Mutating a nanobody against LpqN

The target is the Corynebacterium lipoprotein LpqN, possibly just one domain of it: MNVIAYDKSISEAPLANATAQLEQCSAMTVEVAGITQNVTTEQRPFEADASDGYAMVQTTESGDGAPLQVYTTVAEKNGVIVTIGVSTADEASIQAVNDTLDMILERV

The starting nanobody, numbered sequentially rather than by an antibody scheme: QVQLVESGGGLVQAEGSLRLSCLVSGDVPIIVSLGWYRQAPGKQREFVARITSEGTTKYADSVRGRFTISKDNSKKTLYLQMGSLQPEDTAVYYCRLAGYSIYWGQGTQVTVSS

Here is the predicted structure of the unmutated complex.
Amino acid sequence: MNVIAYDKSISEAPLANATAQLEQCSAMTVEVAGITQNVTTEQRPFEADASDGYAMVQTTESGDGAPLQVYTTVAEKNGVIVTIGVSTADEASIQAVNDTLDMILERV
Amino acid sequence: QVQLVESGGGLVQAEGSLRLSCLVSGDVPIIVSLGWYRQAPGKQREFVARITSEGTTKYADSVRGRFTISKDNSKKTLYLQMGSLQPEDTAVYYCRLAGYSIYWGQGTQVTVSS
């Protein structure tokens, strides 16, 4: 589990831009070091004590192994952006991320 | 697309009552919860109450026992019944929808005079 919190004024990419990109592009192909990767993004329901935010599962497939999944949640409250990610998409880990987000947002 | 329109705010004397309404319109792919937040002058926006799509409610400690959140799914309307109002309840009240993202209404002013 990776947790990052920072002042909104430091971010060059507002939350509105990120959510708009999620709505516009949910599947793409990228090449990394000559390896083709298929990346899909699925929006997840988002509920937190925040002024804005979103959650997603991003799945990366590169033909040679098991798919990699990352669950990410991003929240904004009181001028602070909190980002939490975990390299899995099982429901227990998603719940742990969401509970951790709620604990952090209580202190922001 | 998604629009939240609050109504029912106004001026009321202490110990009075108001009922706020919030009409939800537009294409809403999912609703996780609907809620009310408020912002008093010079203060941060704070949680007041929420109701999940399943009907489970939660209230801020400062309003528990005085405010009641409810919804009417057929009318796509969220309500906040506010009783025993005090001057400290004076704020702009915002309707909020949590789905894939967070959506806010424009706010309605509630002013409680002493």

Every structure and binding outcome here is a computed prediction, and nothing has been measured.

Trial 1. The starting design is the current lead, and it receives two CDR3 mutations, S to N at position 101 and I to H at position 102. S101 only grazes the target's T19, D52 and G53, while I102 rests against its F46, S51 and D52. The variant is predicted to lower affinity sharply, and it is dropped. No reliable bound arrangement emerges, so there are no new contacts to inspect. A polar histidine may be a poor substitute for isoleucine beside the target's F46, but the asparagine could be responsible too.

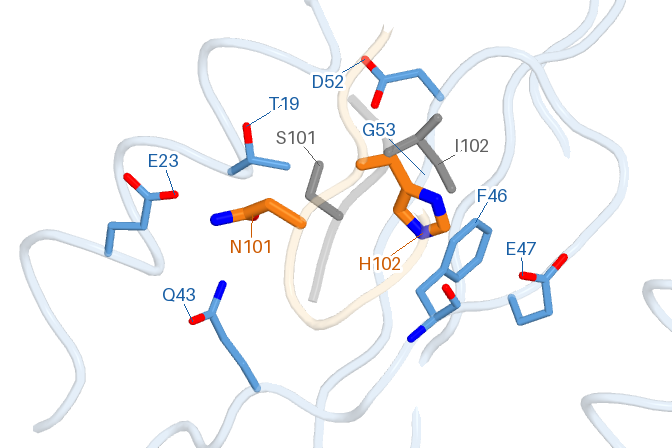
S101N and I102H laid onto the earlier design's pose, with old side chains in gray, new ones in orange and target residues, including T19, F46 and D52, in blue. Here and below, any dashes link polar atoms that lie close in one sampled model; the discussion ignores those that don't recur across predictions.

Trial 2. The mutations are S to G at position 33 in CDR1 and R to H at position 50 in CDR2. S33 hydrogen bonds to the target's E47, which R50 just brushes. Should this pair be adopted, the target is expected to be held far more weakly, so the lead stays as it is. The variant cannot be placed on the target with confidence. Glycine has no hydroxyl to offer the carboxylate and makes the backbone more flexible, which is a plausible cause, though this trial cannot separate the two mutations.

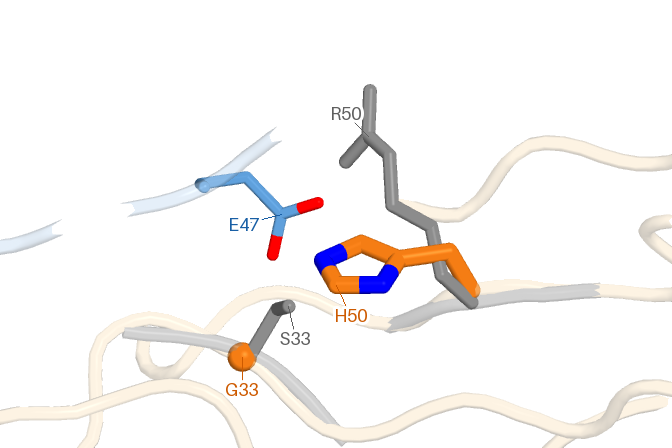
S33G and R50H overlaid on the earlier design's pose, next to the target's E47.

Trial 3. This one changes G to R at position 99 in CDR3, where the glycine makes a backbone-to-backbone hydrogen bond with the target's F46. With this mutation, the nanobody's predicted hold on the target loosens greatly, and G99 is kept. No convincing complex forms. A bond between backbones needs the chains to come close, so a bulky side chain probably either gets in the way or disfavors a loop shape that glycine allows.

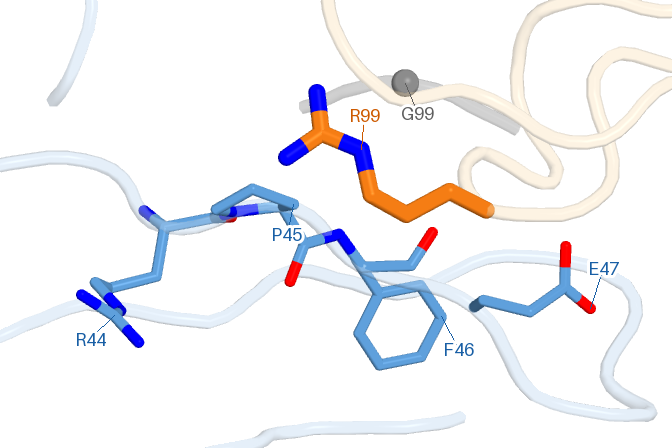
G99R superimposed on the earlier design's pose, with the target's R44, P45, F46 and E47.

Trial 4. Next come S to T at position 33 and Y to F at position 100. S33 is hydrogen bonded to the target's E47, and Y100, in CDR3, lies along the target's Q43, R44 and P45. The modelled interface comes out far worse than that of the current lead, and neither mutation is retained. The binding geometry is too uncertain to read. Both changes look conservative, since threonine adds only a methyl group and phenylalanine only removes a hydroxyl. The contacts don't reveal which matters, or whether both do.

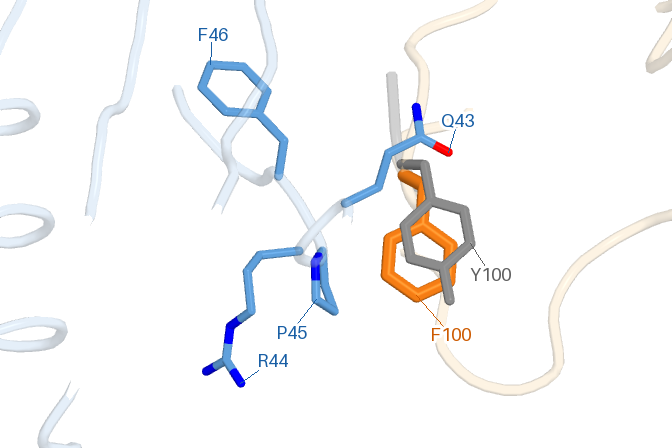
Y100F laid onto the earlier design's pose, beside the target's Q43 through F46.

Trial 5. Here the mutations are S to R at position 101 and I to M at position 102. The serine sits at the fringe of the target's T19, D52 and G53, and the isoleucine contacts its F46, S51 and D52. This variant is predicted to enhance affinity and becomes the current lead. R101 forms a salt bridge with the target's D52, hydrogen bonds to its T19 and the backbone of its G53, and leans on its Y54. M102 keeps the isoleucine's partners and also reaches the target's E47 and A48. Elsewhere, the nanobody's R45 gains a hydrogen bond to target S51, its R50 settles against target E47, and its Y100 reaches target Q24. In exchange, the nanobody's V32 leaves target E47 and its R96 loses a hydrogen bond to the backbone of target A50. A long, positive side chain suits a site with an aspartate and nearby hydrogen bond acceptors, but the credit cannot be divided from this trial alone.

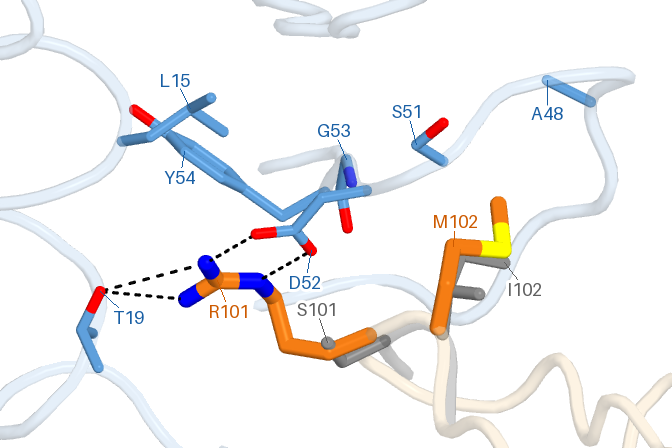
S101R and I102M with target residues including T19, S51, D52, G53 and Y54.

Trial 6. The mutation is M to I at position 102, with R101 left in place. M102 touches the target's F46, E47, A48, S51 and D52. Should isoleucine be restored, the target is expected to be held more tightly, and this variant takes over as the current lead. I102 contacts just the target's F46, S51 and D52. The nanobody's V32 returns to target E47 and its R96 regains the bond to the backbone of target A50, while the extra packing by its R50 and Y100 disappears. The stiffer, branched isoleucine probably lets its neighbors seat better, even though it touches less itself. Since R101 is now the only difference from the start, the earlier predicted gain can be assigned to the arginine.

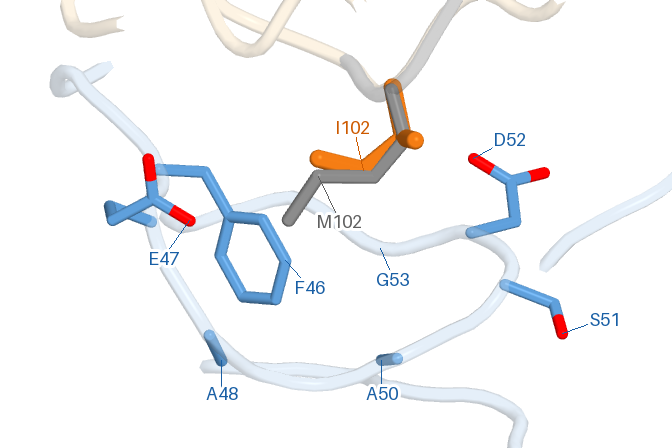
M102I among the target's F46, E47, A48 and A50 through G53.

Trial 7. This trial pairs R to Y at position 50 with Y to L at position 100. R50 has marginal contact with the target's E47, and Y100 covers its Q43, R44 and P45. With these mutations, the computed hold on the target loosens a great deal, so both are discarded. Y50 finds no consistent partner, and L100 touches only the target's Q43. Leucine likely lacks the reach and flat face needed to cover that stretch, although losing the positive charge at position 50 may contribute.

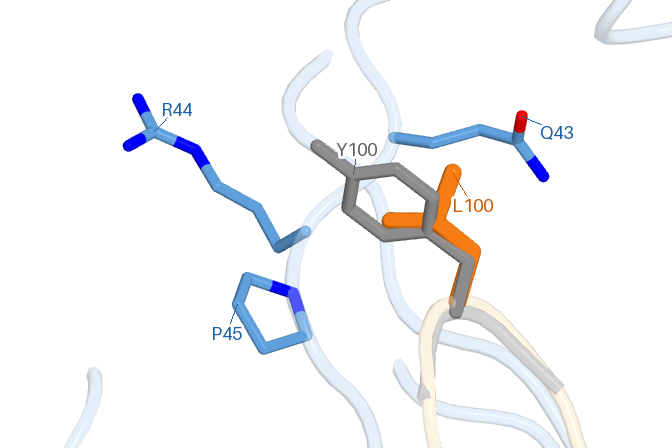
Y100L alongside the target's Q43, R44 and P45.

Trial 8. The mutation is R to K at position 101. The arginine pairs with the target's D52, hydrogen bonds to its T19 and G53 backbone, and lies against its Y54. The predicted interface is worse than that of the current lead, so R101 stays. K101 merely skims the target's T19 and G53, with no salt bridge. Positive charge alone is apparently not enough. Arginine's broad, flat guanidinium group can donate hydrogen bonds in several directions at once, which lysine's compact amine probably cannot match here.

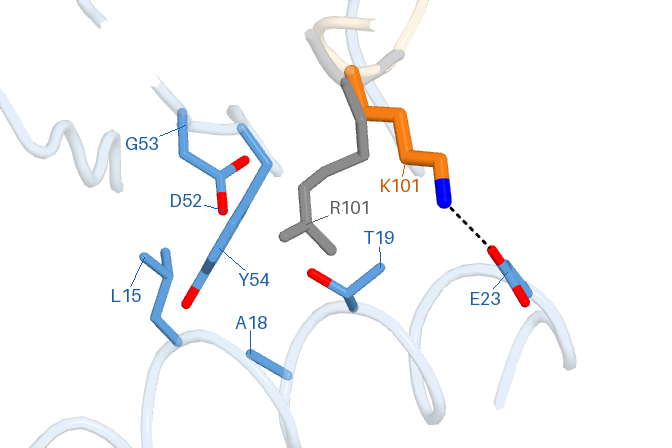
R101K with target residues including T19, D52, G53 and Y54.

Trial 9. The changes are I to W at position 30 in CDR1 and Y to W at position 100. I30 rests on the target's P45, and Y100 on its Q43, R44 and P45. The variant is predicted to reduce affinity substantially and is not carried forward. W30 contacts the target's R44 and P45, while W100 keeps target Q43 but otherwise shifts to target T19 and E23. The nanobody's R101 picks up packing against target T19 and loses its bond to the backbone of target G53. The large rings may crowd this edge and disturb CDR3, though neither tryptophan is tested alone.

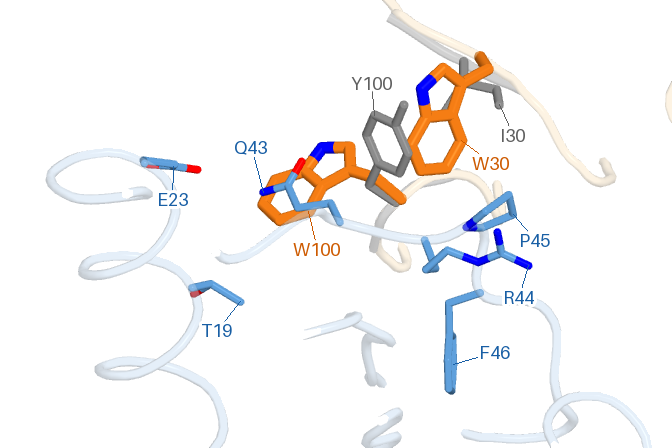
I30W and Y100W with the target's T19, E23 and Q43 through F46.

Trial 10. Now the mutations are V to K at position 32 in CDR1 and Y to S at position 100. V32 sits against the target's P45 and E47, and Y100 spans its Q43 through P45. Should these be adopted, the target is expected to be held much more weakly, and the lead is unchanged. No dependable binding mode appears. A lysine near the target's E47 looks attractive on paper, but these mutations together replace a compact nonpolar group and an aromatic ring around its P45, which probably costs too much packing.

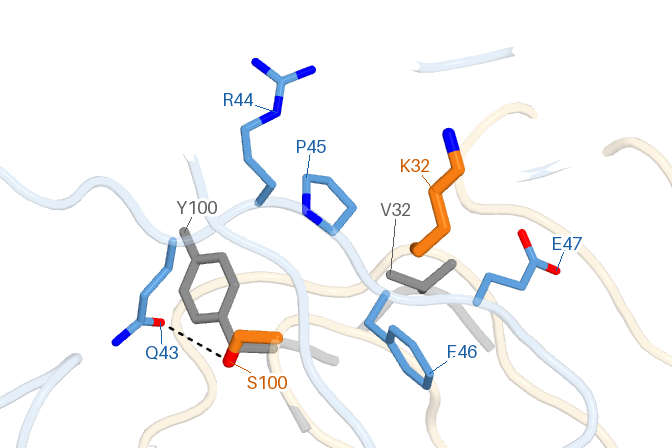
V32K and Y100S overlaid on the earlier design's pose, with the target's Q43 through E47.

Trial 11. This time R to H at position 50 is made by itself. The arginine is only lightly in touch with the target's E47. With this mutation, the predicted hold on the target is about the same, and the current lead keeps R50. H50 brushes the same glutamate just as lightly, so the position seems peripheral. That points toward the glycine at position 33 as the problem in trial 2, with the caveat that the earlier variant did not carry R101.

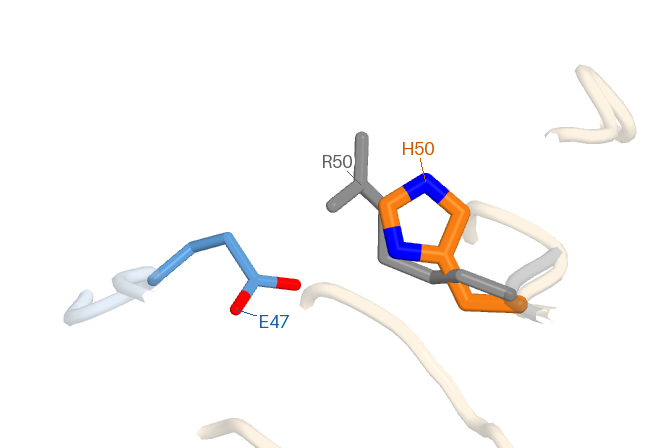
R50H near the target's E47.

Trial 12. The mutations are S to R at position 33 and R to T at position 50. S33 hydrogen bonds to the target's E47, with R50 at the edge of the same residue. The computed interface is poorer than the current lead's, and the pair is set aside. R33 does form a salt bridge with the target's E47, but the nanobody's R96 loses its own bridge to that residue, and T50 makes no stable contact. The new arginine seems to compete with the existing one, so a salt bridge is relocated rather than added. The threonine's share in the result is unknown.

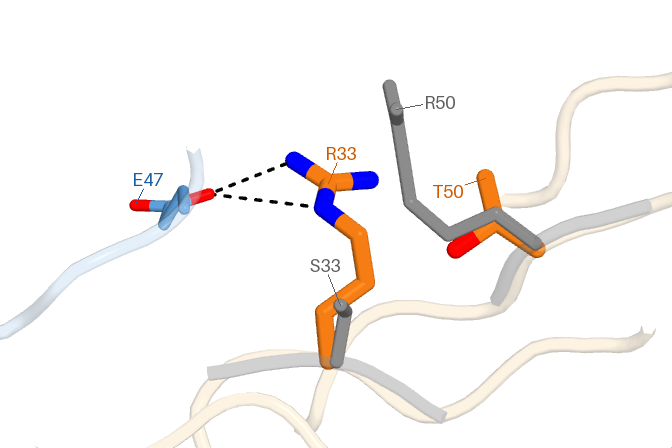
S33R and R50T around the target's E47.

Trial 13. Two CDR3 residues change, G to H at position 99 and R to H at position 101. G99 bonds through its backbone to the target's F46, and R101 engages its T19, D52, G53 and Y54. This variant is predicted to weaken binding severely and is rejected. Its placement on the target is unreliable. Either mutation could explain that, since histidine adds bulk where arginine already fared badly at position 99, and it is shorter than R101 and mostly uncharged at neutral pH.

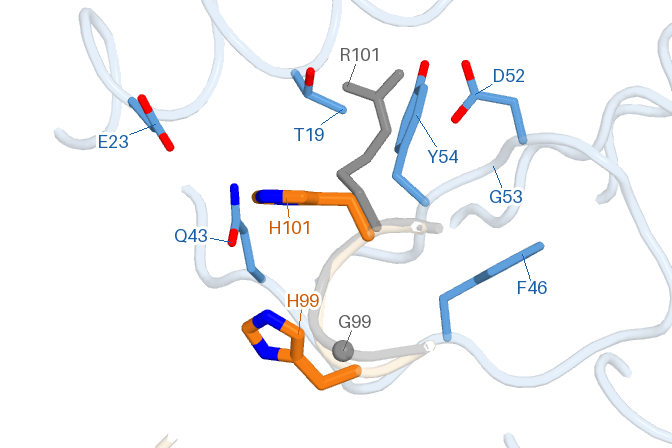
G99H and R101H with target residues including T19, F46, D52, G53 and Y54.

Trial 14. This trial combines V to M at position 32 with Y to S at position 100. The valine contacts the target's P45 and E47, and the tyrosine its Q43, R44 and P45. Should the combination be adopted, a far weaker grip on the target is expected, so V32 and Y100 remain. As in trial 10, no trustworthy complex emerges. The shared serine at position 100 is the natural suspect, but position 32 may also dislike long side chains, whether charged or not.

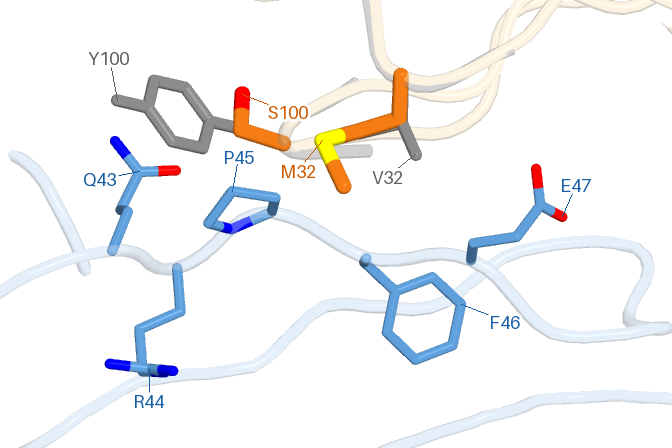
V32M and Y100S superimposed on the earlier design's pose, with the target's Q43 through E47.

Trial 15. The mutations are S to I at position 33 and R to M at position 96 in CDR3. S33 hydrogen bonds to the target's E47. R96 forms a salt bridge with that glutamate and also bonds to the backbone of the target's A48 and A50. With both changes, the modelled hold loosens drastically, and neither is kept. The nanobody has no well-defined position on the target. Nonpolar side chains cannot replace those bonds, so binding would probably bury the target's E47 without its polar partners.

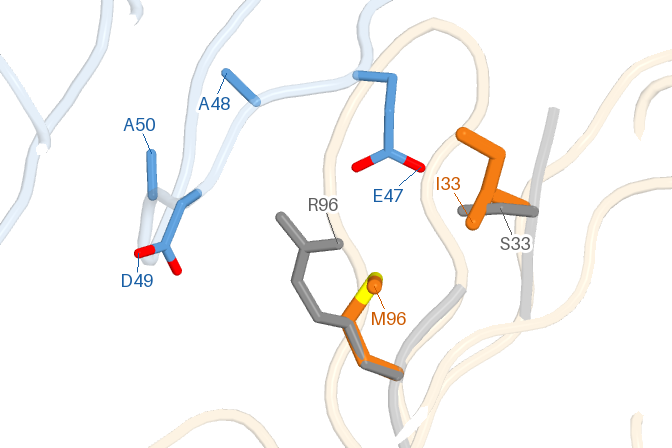
S33I and R96M laid onto the earlier design's pose, with the target's E47 through A50.

Trial 16. The change is R to N at position 101, where the arginine links the target's helix residue T19 with its D52, G53 and Y54. The predicted interface is far worse than that of the current lead, which keeps its arginine. N101 only rests against the target's T19. Asparagine can hydrogen bond, but it is neutral and seems too short to span the site. The predicted loss is larger than with lysine, consistent with length and charge both helping.

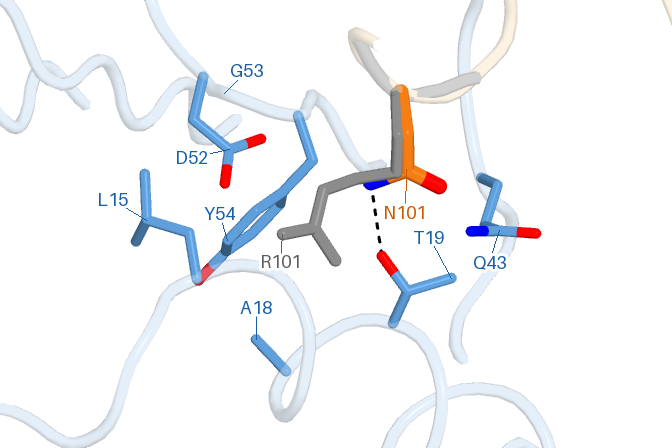
R101N with target residues including T19, D52, G53 and Y54.

Trial 17. The mutation is I to R at position 102, where the isoleucine nestles against the target's F46, S51 and D52. The variant is predicted to lower affinity greatly, and I102 stays. No credible bound structure is found. Although the target's D52 is close by, this spot seems to need compact nonpolar packing more than another charge. That also fits the predicted preference for isoleucine over methionine and the result with histidine in trial 1.

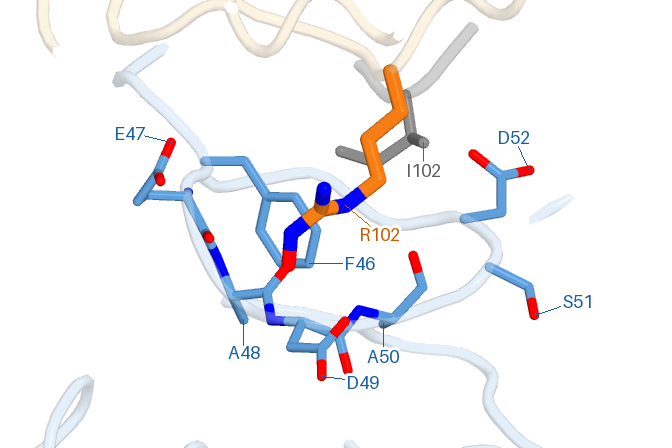
I102R overlaid on the earlier design's pose, with the target's F46 through D52.

The best design overall comes from trial 6 and differs from the start only by S to R at position 101. It is predicted to bind far better than the starting nanobody, and its modelled interface is a confident one.

Its sequence is: QVQLVESGGGLVQAEGSLRLSCLVSGDVPIIVSLGWYRQAPGKQREFVARITSEGTTKYADSVRGRFTISKDNSKKTLYLQMGSLQPEDTAVYYCRLAGYRIYWGQGTQVTVSS

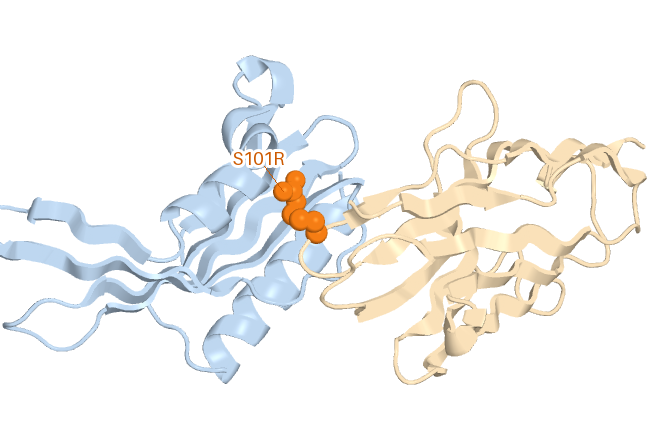
The whole final complex, with the target in pale blue, the nanobody in pale orange and the side chain that differs from the start as orange spheres.

The predictions favor a binder that follows the target's stretch from Q43 to Y54 and reaches across to its T19, mostly using CDR3. The best-supported preferences are arginine at position 101 for the site around target D52, isoleucine at 102 against target F46, and glycine at 99 for a close backbone approach. Lysine or asparagine at 101, methionine or arginine at 102, and arginine at 99 each lower predicted affinity as single mutations.

Paired mutations give less certain support for keeping the nanobody's S33 and R96 as polar partners of target E47, and its I30, V32 and Y100 as packing around target P45. The nanobody's framework residues Y37 and W104 hydrogen bond to target D49 and the backbone of target S51, respectively, but are untested, while its position 50 tolerates histidine. The things to avoid, as far as the predictions go, are extra bulk at close contacts, loss of the tyrosine at position 100, and charges added just because an acidic target residue is nearby.